User: The target is the PTS lactose/cellobiose transporter subunit IIA from Propionibacterium freudenreichii. How does the starting design, a 63-residue minibinder, sit on it?

Target sequence: MGDNTEDRSVDASASPTNASASTPDAGNYRDLPDDLPPADLVALNDPSGTPSTLAFRMIALAGEARSLAMRAIAAAESGGFVDAESLIEQAHGSYDRAHQVQKALTEAHRRDIQPAVDLLLVHAHDHLVMAQMALDNAEIITRLYRRITALEAEPRLTRE

Starting design: VFSADDADAITVAALAEALRLLLYLDPDVDPDDALEIVRSSVSNPKFIDGAEKVIREYRRRRR

Predicted complex (target, then binder):
């Protein structure tokens, strides 16, 4: 049965992620956090995945979200509003992944106090908040650049 | 003018410091597993390069 479970020779199966639509198996969703991507779900279920490495994954995902949000601002500054909205959507995706890992980890950790994990968890929460702020700012700033661009196109405002 | 490169530099530094903290607080973590977390979580190659540098420094200090 060589059905290519070893897809290493296949190039990265890029972004066709529309397969996440419906989950008809109602009995299985109770065991897993909602809406996590398969890689994050594997990490949560992997016995070798520790709370500290999951907290680090939160930091990495939050950093990705913040980077995408900041790039959206740069695109909006240059008038690339279609690109800015796409980058904001991607940033929300990474933020949601980080937030879902945090929710699952926080529930599991509540019963098992581990000081080293507490420090990483606090640090990861700070990065998640920074990513959320960067996302909020990117949406507001993109909206402001749209309005400024529209105003600059009106001849009457350039005389006054 | 805002620069995306400057924002990237700040985020790369923050991830690198978080990786240093992980390796310090949890010495049982295999550095290669930590690197794989970065590779599966971020798309920006600057983040991956920064993580590789941290791991090289970590291994050199322990030789």
């Amino acid at each position: 049965m060589g059905d290519n479970t070893e897809d290493r020779s296949v190039d990265a199966s890029a972004s066709p992620t529309n397969a996440s639509a419906s989950t008809p198996d109602a009995g299985n969703y109770r065991d897993l956090p909602d809406d996590l991507p398969p890689a994050d779900l594997v990490a949560l279920n992997d016995p070798s995945g520790t709370p500290s490495t999951l907290a680090f994954r939160m930091i990495a995902l939050a950093g990705e979200a913040r980077s995408l949000a900041m790039r959206a601002i740069a695109a909006a500054e240059s008038g690339g509003f279609v690109d800015a909205e796409s980058l904001i959507e991607q940033a929300h995706g990474s933020y949601d992944r980080a937030h879902q890992v945090q929710k699952a980890l926080t529930e599991a950790h509540r019963r098992d106090i581990q000081p080293a994990v507490d420090l990483l968890l606090v640090h990861a929460h700070d990065h998640l908040v920074m990513a959320q702020m960067a996302l909020d700012n990117a949406e507001i700033i993109t909206r402001l650049y749209r309005r400024i661009t529209a105003l600059e196109a009106e001849p009457r405002l350039t005389r006054e | 003018v805002f620069s995306a490169d400057d924002a990237d530099a700040i985020t790369v530094a923050a991830l690198a410091e978080a990786l240093r903290l992980l390796l310090y607080l949890d010495p049982d973590v295999d550095p290669d597993d930590a690197l794989e977390i970065v590779r599966s979580s971020v798309s920006n190659p600057k983040f991956i390069d920064g993580a590789e540098k941290v791991i090289r420094e970590y291994r050199r200090r322990r030789r």

Advisor: Its first two helices lie along a target helix. Binder Leu15, Ala18, Leu19, Leu22, Ile37 and Val38 form a hydrophobic cluster around target Phe56, with hydrogen bonds to target Ser52, Arg57, Glu64, Arg66 and Ser67 on either side. All structures and outcomes here are computed, not measured in experiments.

User: The first round changes binder Ala18 to Trp, Ile37 to Trp and Ser41 to Met. What happens?

Advisor: The variant scores far below the start, and the model cannot place it reliably. Binder Ala18 and Ile37 originally meet target Phe56, while Ser41 hydrogen-bonds to target Arg57. The tryptophans may overfill the cluster, but no single edit can be blamed.

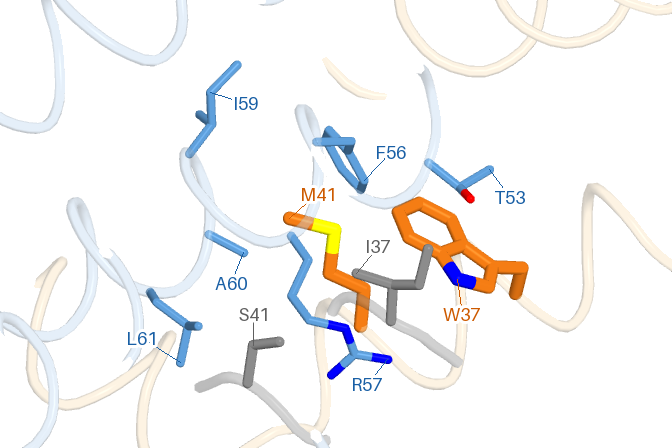
Ile37 to Trp and Ser41 to Met, overlaid on the earlier pose near target Phe56 and Arg57, with old side chains gray, new ones orange and target residues blue. Dashes in these pictures mark polar contacts in a single prediction; the text follows the consensus of the predictions, so the two can differ.

User: What about Phe47 to Met, in the binder's third helix?

Advisor: This is predicted to be helpful and gives the best design so far. The ring rests against target Ser67, whereas methionine meets target Gly63. Its flexibility may let the neighbors settle: binder Asn44 replaces Asp8 in hydrogen-bonding to target Ser67, and binder Ile10 reaches target Met70.

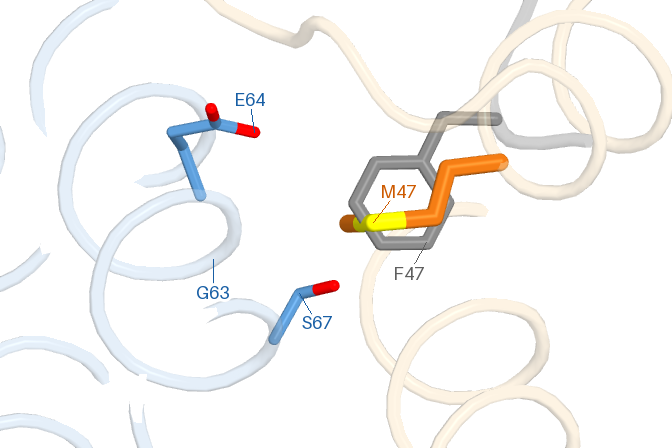
Phe47 to Met beside target Gly63 and Ser67.

User: Building on that, Ile10 to Tyr and Ala34 to Phe?

Advisor: The pair is computed to be strongly unfavorable and is dropped. Binder position 10 trades target Met70 for Arg66 and Met130. Binder Ala34 only grazes target Phe56, but its replacement presses against target Ser52, Thr53 and Phe56. The rings may displace the binder, whose Leu21 loses target Leu120.

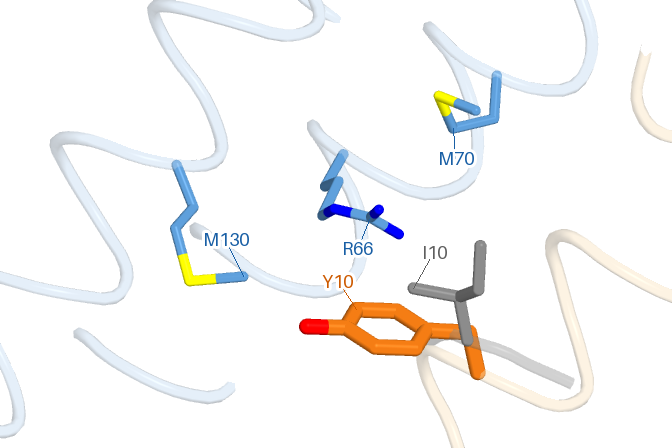
Ile10 to Tyr among target Arg66, Met70 and Met130.

User: And Phe2 to Ala with Ala34 to Ile?

Advisor: This scores about level with the best design so far, which stays. Binder position 2 gives up target Met70 and Ile73 and a backbone hydrogen bond to target Glu77, while Ile34 gains a hold on target Phe56. Either both matter little or their effects cancel.

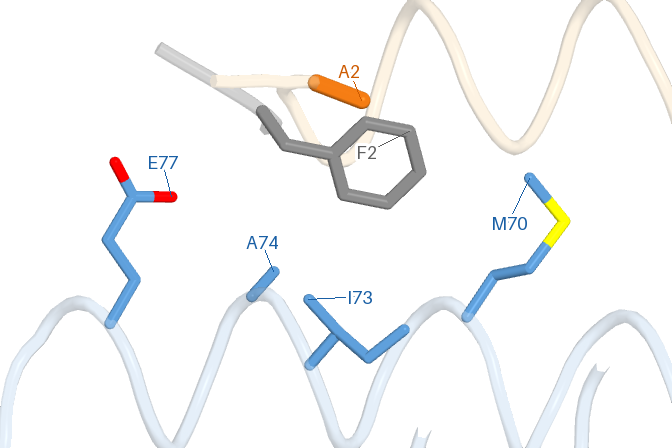
Phe2 to Ala near target Met70, Ile73 and Glu77.

User: How do Phe2 to Met and Leu15 to Trp fare?

Advisor: By the model, this variant is much less likely to bind. Binder Met2 only brushes the target. Leu15, in the binder's first helix, lies against target Phe56 and Ala60, whereas tryptophan meets target Ile59 and Ala60. It may be too large for leucine's place in the cluster.

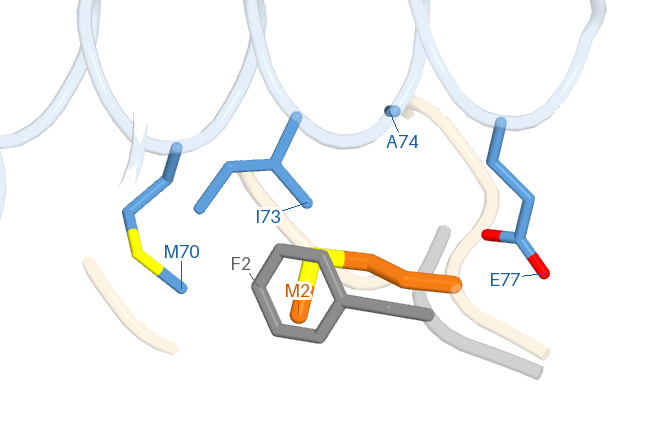
Phe2 to Met near target Met70 and Glu77.

User: What if Phe2 to Met comes with Ser41 to Gly instead?

Advisor: That is predicted to be harmless, though it brings no gain and is not kept. Binder Met2 skims target Met70, and Gly41 has only a faint version of serine's contact with target Ala60 and Leu61. Tolerance of Met2 here points to Trp15 as the likely problem in the previous round.

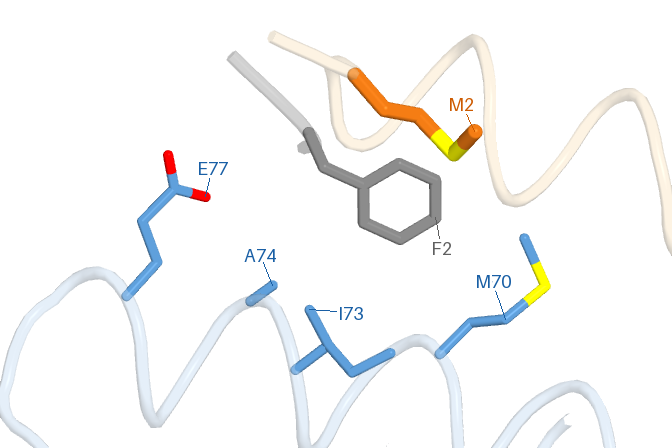
Phe2 to Met beside target Met70 and Ile73.

User: What does Ile37 to Tyr do alone?

Advisor: It scores far below the best design so far. In the binder's second helix, isoleucine touches target Thr53, Phe56 and Arg57. Tyrosine gains a hydrogen bond to target Asp46 but leaves Phe56, and binder Ser40 loses its bond to target Arg57. The new polar contact apparently cannot repay those losses.

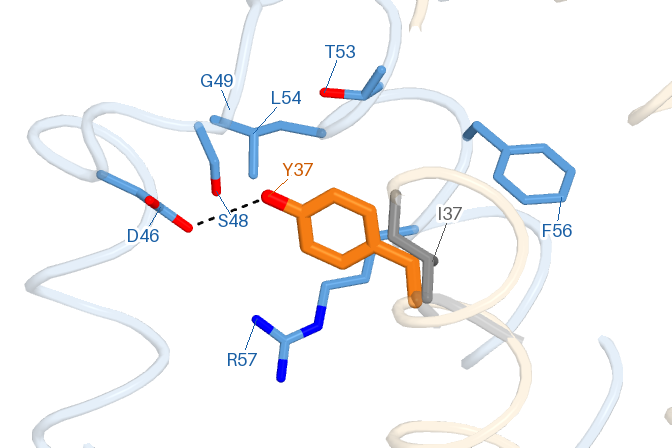
Ile37 to Tyr among target Asp46, Thr53, Phe56 and Arg57.

User: How about Phe2 to Met, Ala18 to Gly and Glu36 to Arg?

Advisor: Together they are computed to be favorable, and all carry forward. The contacts do not explain why. Binder Met2 and Arg36 have no lasting partner on the target, and Gly18 exchanges alanine's contact with target Ile59 for glancing ones with target Phe56, Ile59 and His123.

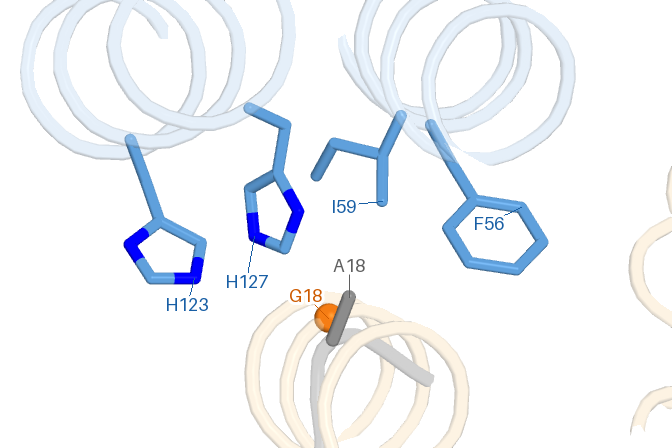
Ala18 to Gly facing target Phe56, Ile59 and His123.

User: Next, Leu21 to Met, Leu25 to Phe and Ile37 to Val?

Advisor: The set is predicted to be neutral and is not adopted. Binder positions 21 and 25 lose target Leu120 but keep target His123 and Leu119, respectively. Valine loses target Thr53 while retaining Phe56 and Arg57. These hydrophobic replacements seem to preserve enough of the fit.

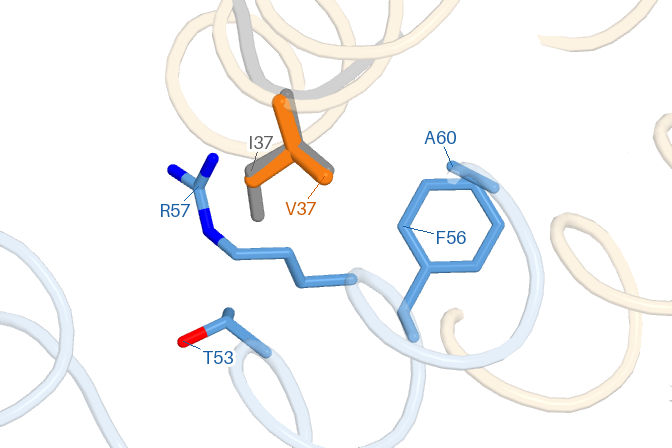
Ile37 to Val near target Thr53, Phe56 and Arg57.

User: What comes of Ala7 to Met, Thr11 to Glu and Ser41 to Met?

Advisor: The variant scores below the best design so far. Binder Met7 still meets target Met70, Glu11 adds a salt bridge with target Arg66, and Met41 reaches target Arg57 as well as Ala60 and Leu61. These look like gains, so the contacts leave the decline unexplained.

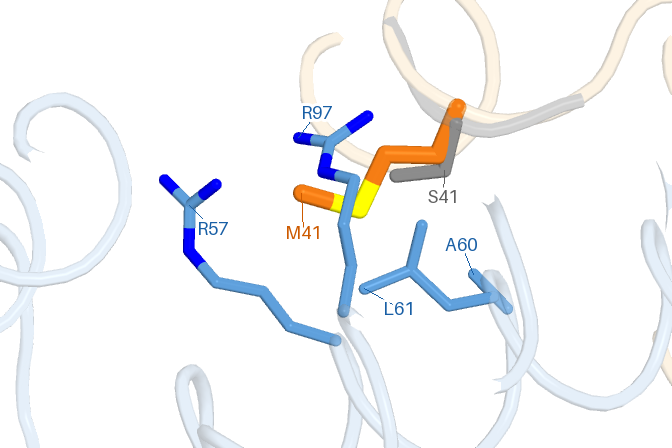
Ser41 to Met beside target Arg57, Ala60 and Leu61.

User: And Gly18 to Ala, Ser40 to Glu and Ser43 to Asp?

Advisor: They are predicted to be harmful together. Binder Ala18 sits against target Phe56 and Ile59, and Glu40 turns a hydrogen bond with target Arg57 into a salt bridge. In the binder's loop, Asp43 keeps a backbone bond to target Glu64 but replaces serine's side-chain bond with a negative charge, which probably repels the glutamate.

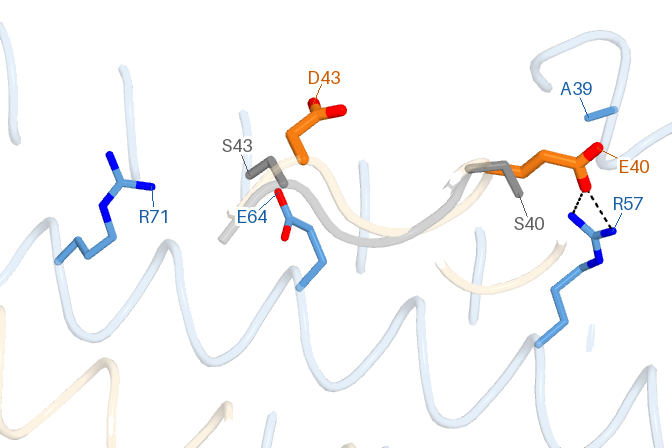
Ser40 to Glu and Ser43 to Asp near target Arg57 and Glu64.

User: What about Glu17 to Ser with Ser43 to Asp?

Advisor: This is computed to be unfavorable too. Shortening binder residue 17 loosens its contact with target His123, and Asp43 again sits beside target Glu64. The repeat supports charge repulsion as a cause, although neither round isolates it.

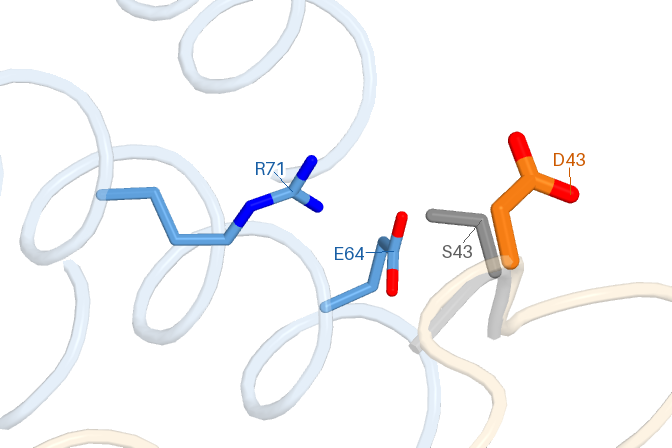
Ser43 to Asp with target Glu64 and Arg71.

User: How do Ile10 to Tyr, Glu17 to Lys and Val42 to Lys turn out?

Advisor: The model makes this variant far less likely to bind. Binder Tyr10 leans more fully on target Arg66, but Lys17 loses target His123 and Lys42 leaves target Ala60. Binder Ser43 also loses a hydrogen bond to target Glu64, so a disturbed loop may contribute.

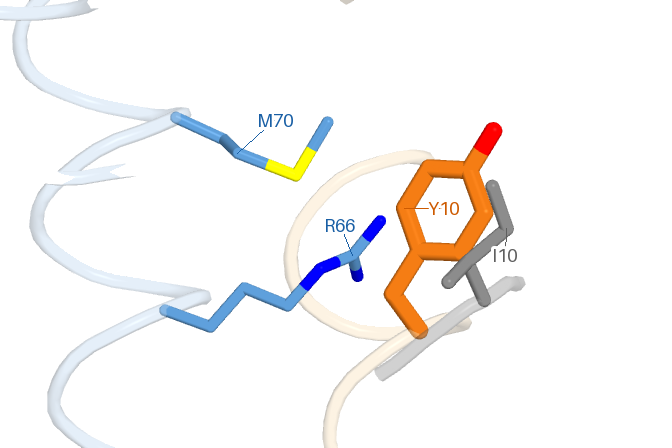
Ile10 to Tyr near target Arg66 and Met70.

User: What happens with Ala14 to Gly and Asp26 to Tyr?

Advisor: The pair scores above the best design so far, and both edits are kept. Binder Asp26, in a loop, hydrogen-bonds to target Ser52. Tyrosine still touches that serine, but also covers target Leu120 and bonds to target Asp118, plausibly suiting both its ring and its hydroxyl. Binder Gly14 only grazes target His127, yet may share the credit.

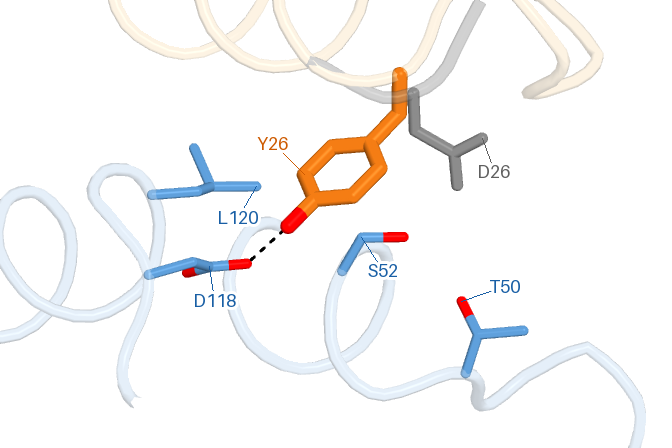
Asp26 to Tyr among target Ser52, Asp118 and Leu120.

User: From there, Thr11 to Ser?

Advisor: The edit is predicted to be harmful. Threonine, in the binder's first helix, contacts target Arg66 and Ser67, while serine keeps only Ser67. The missing methyl group probably supplies useful packing against the arginine.

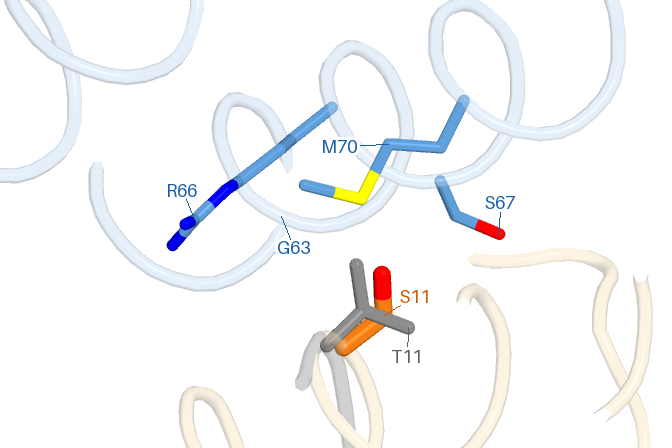
Thr11 to Ser beside target Arg66 and Ser67.

User: What about Ala4 to Asp and Tyr26 to Glu?

Advisor: This scores below the best design so far. Binder Asp4 scarcely reaches target Ala74. Binder Glu26 restores the hydrogen bond to target Ser52 but gives up target Leu120 and Asp118, again suggesting that tyrosine suits this spot better than an acidic side chain.

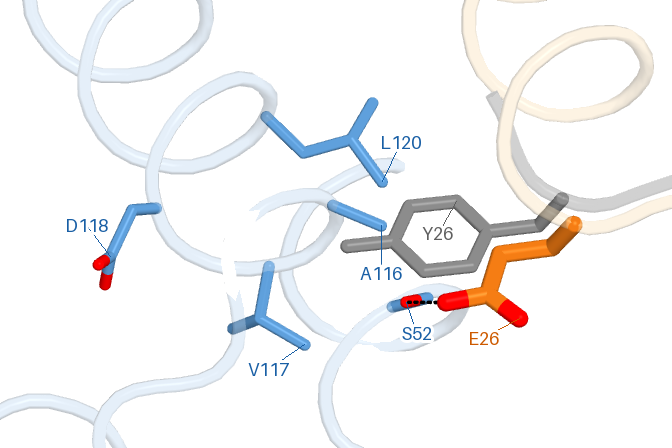
Tyr26 to Glu near target Ser52, Asp118 and Leu120.

User: And Glu17 to Ile with Val42 to Thr?

Advisor: The combination is computed to be unfavorable. Binder Ile17 gains contact with target His123, and Thr42 leaves target Ala60 to hydrogen-bond with target Glu64. Contacts shift elsewhere too: binder Thr11 loses target Arg66 and Ser67, and Leu25 loses target Leu120, which may outweigh the gains.

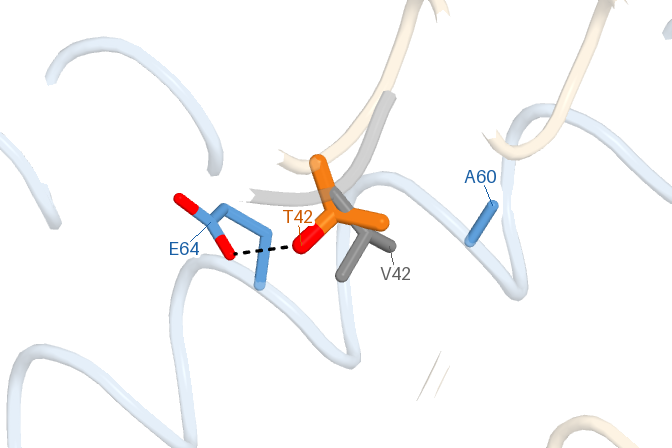
Val42 to Thr beside target Ala60 and Glu64.

User: Which design is best overall?

Advisor: It is the one combining Phe2 to Met, Ala14 to Gly, Ala18 to Gly, Asp26 to Tyr, Glu36 to Arg and Phe47 to Met. It scores far above the start, with a confidently predicted interface.

Final design: VMSADDADAITVAGLAEGLRLLLYLYPDVDPDDALRIVRSSVSNPKMIDGAEKVIREYRRRRR

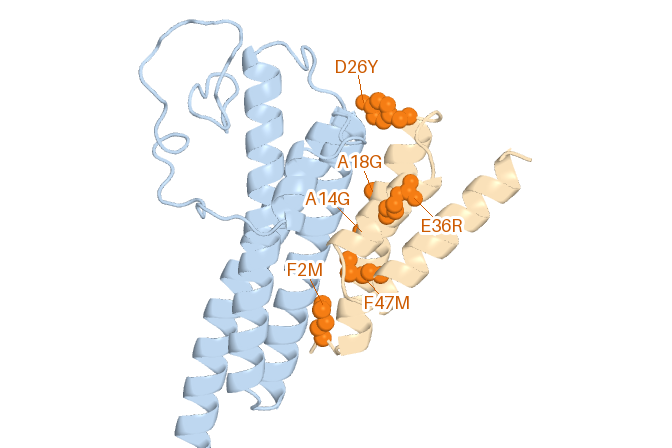
The final complex, with the target pale blue, the binder pale orange and side chains that differ from the start as orange spheres.

User: So what does this target want from a binder?

Advisor: The predictions favor medium-sized aliphatic side chains around target Phe56, supplied by binder Leu15, Leu19, Leu22, Ile37 and Val38, with small residues at 14 and 18. Hydrophobic binder residues at 21 and 25 cover target Leu119, Leu120 and His123, and Tyr26 extends that patch to target Asp118.

Further along, they favor binder Thr11 against target Arg66 and Ser67, Val42 against target Ala60, and flexible Met47 against target Gly63. Small, neutral polar groups on binder Ser40, Ser43 and Asn44 hydrogen-bond to target Arg57, Glu64 and Ser67, respectively.

They disfavor tyrosine at binder position 37 and serine at 11. Judging only from combined edits, they also argue against large aromatics at 10, 15, 18 and 34, lysine or threonine at 42, and a negative charge at 26 or 43.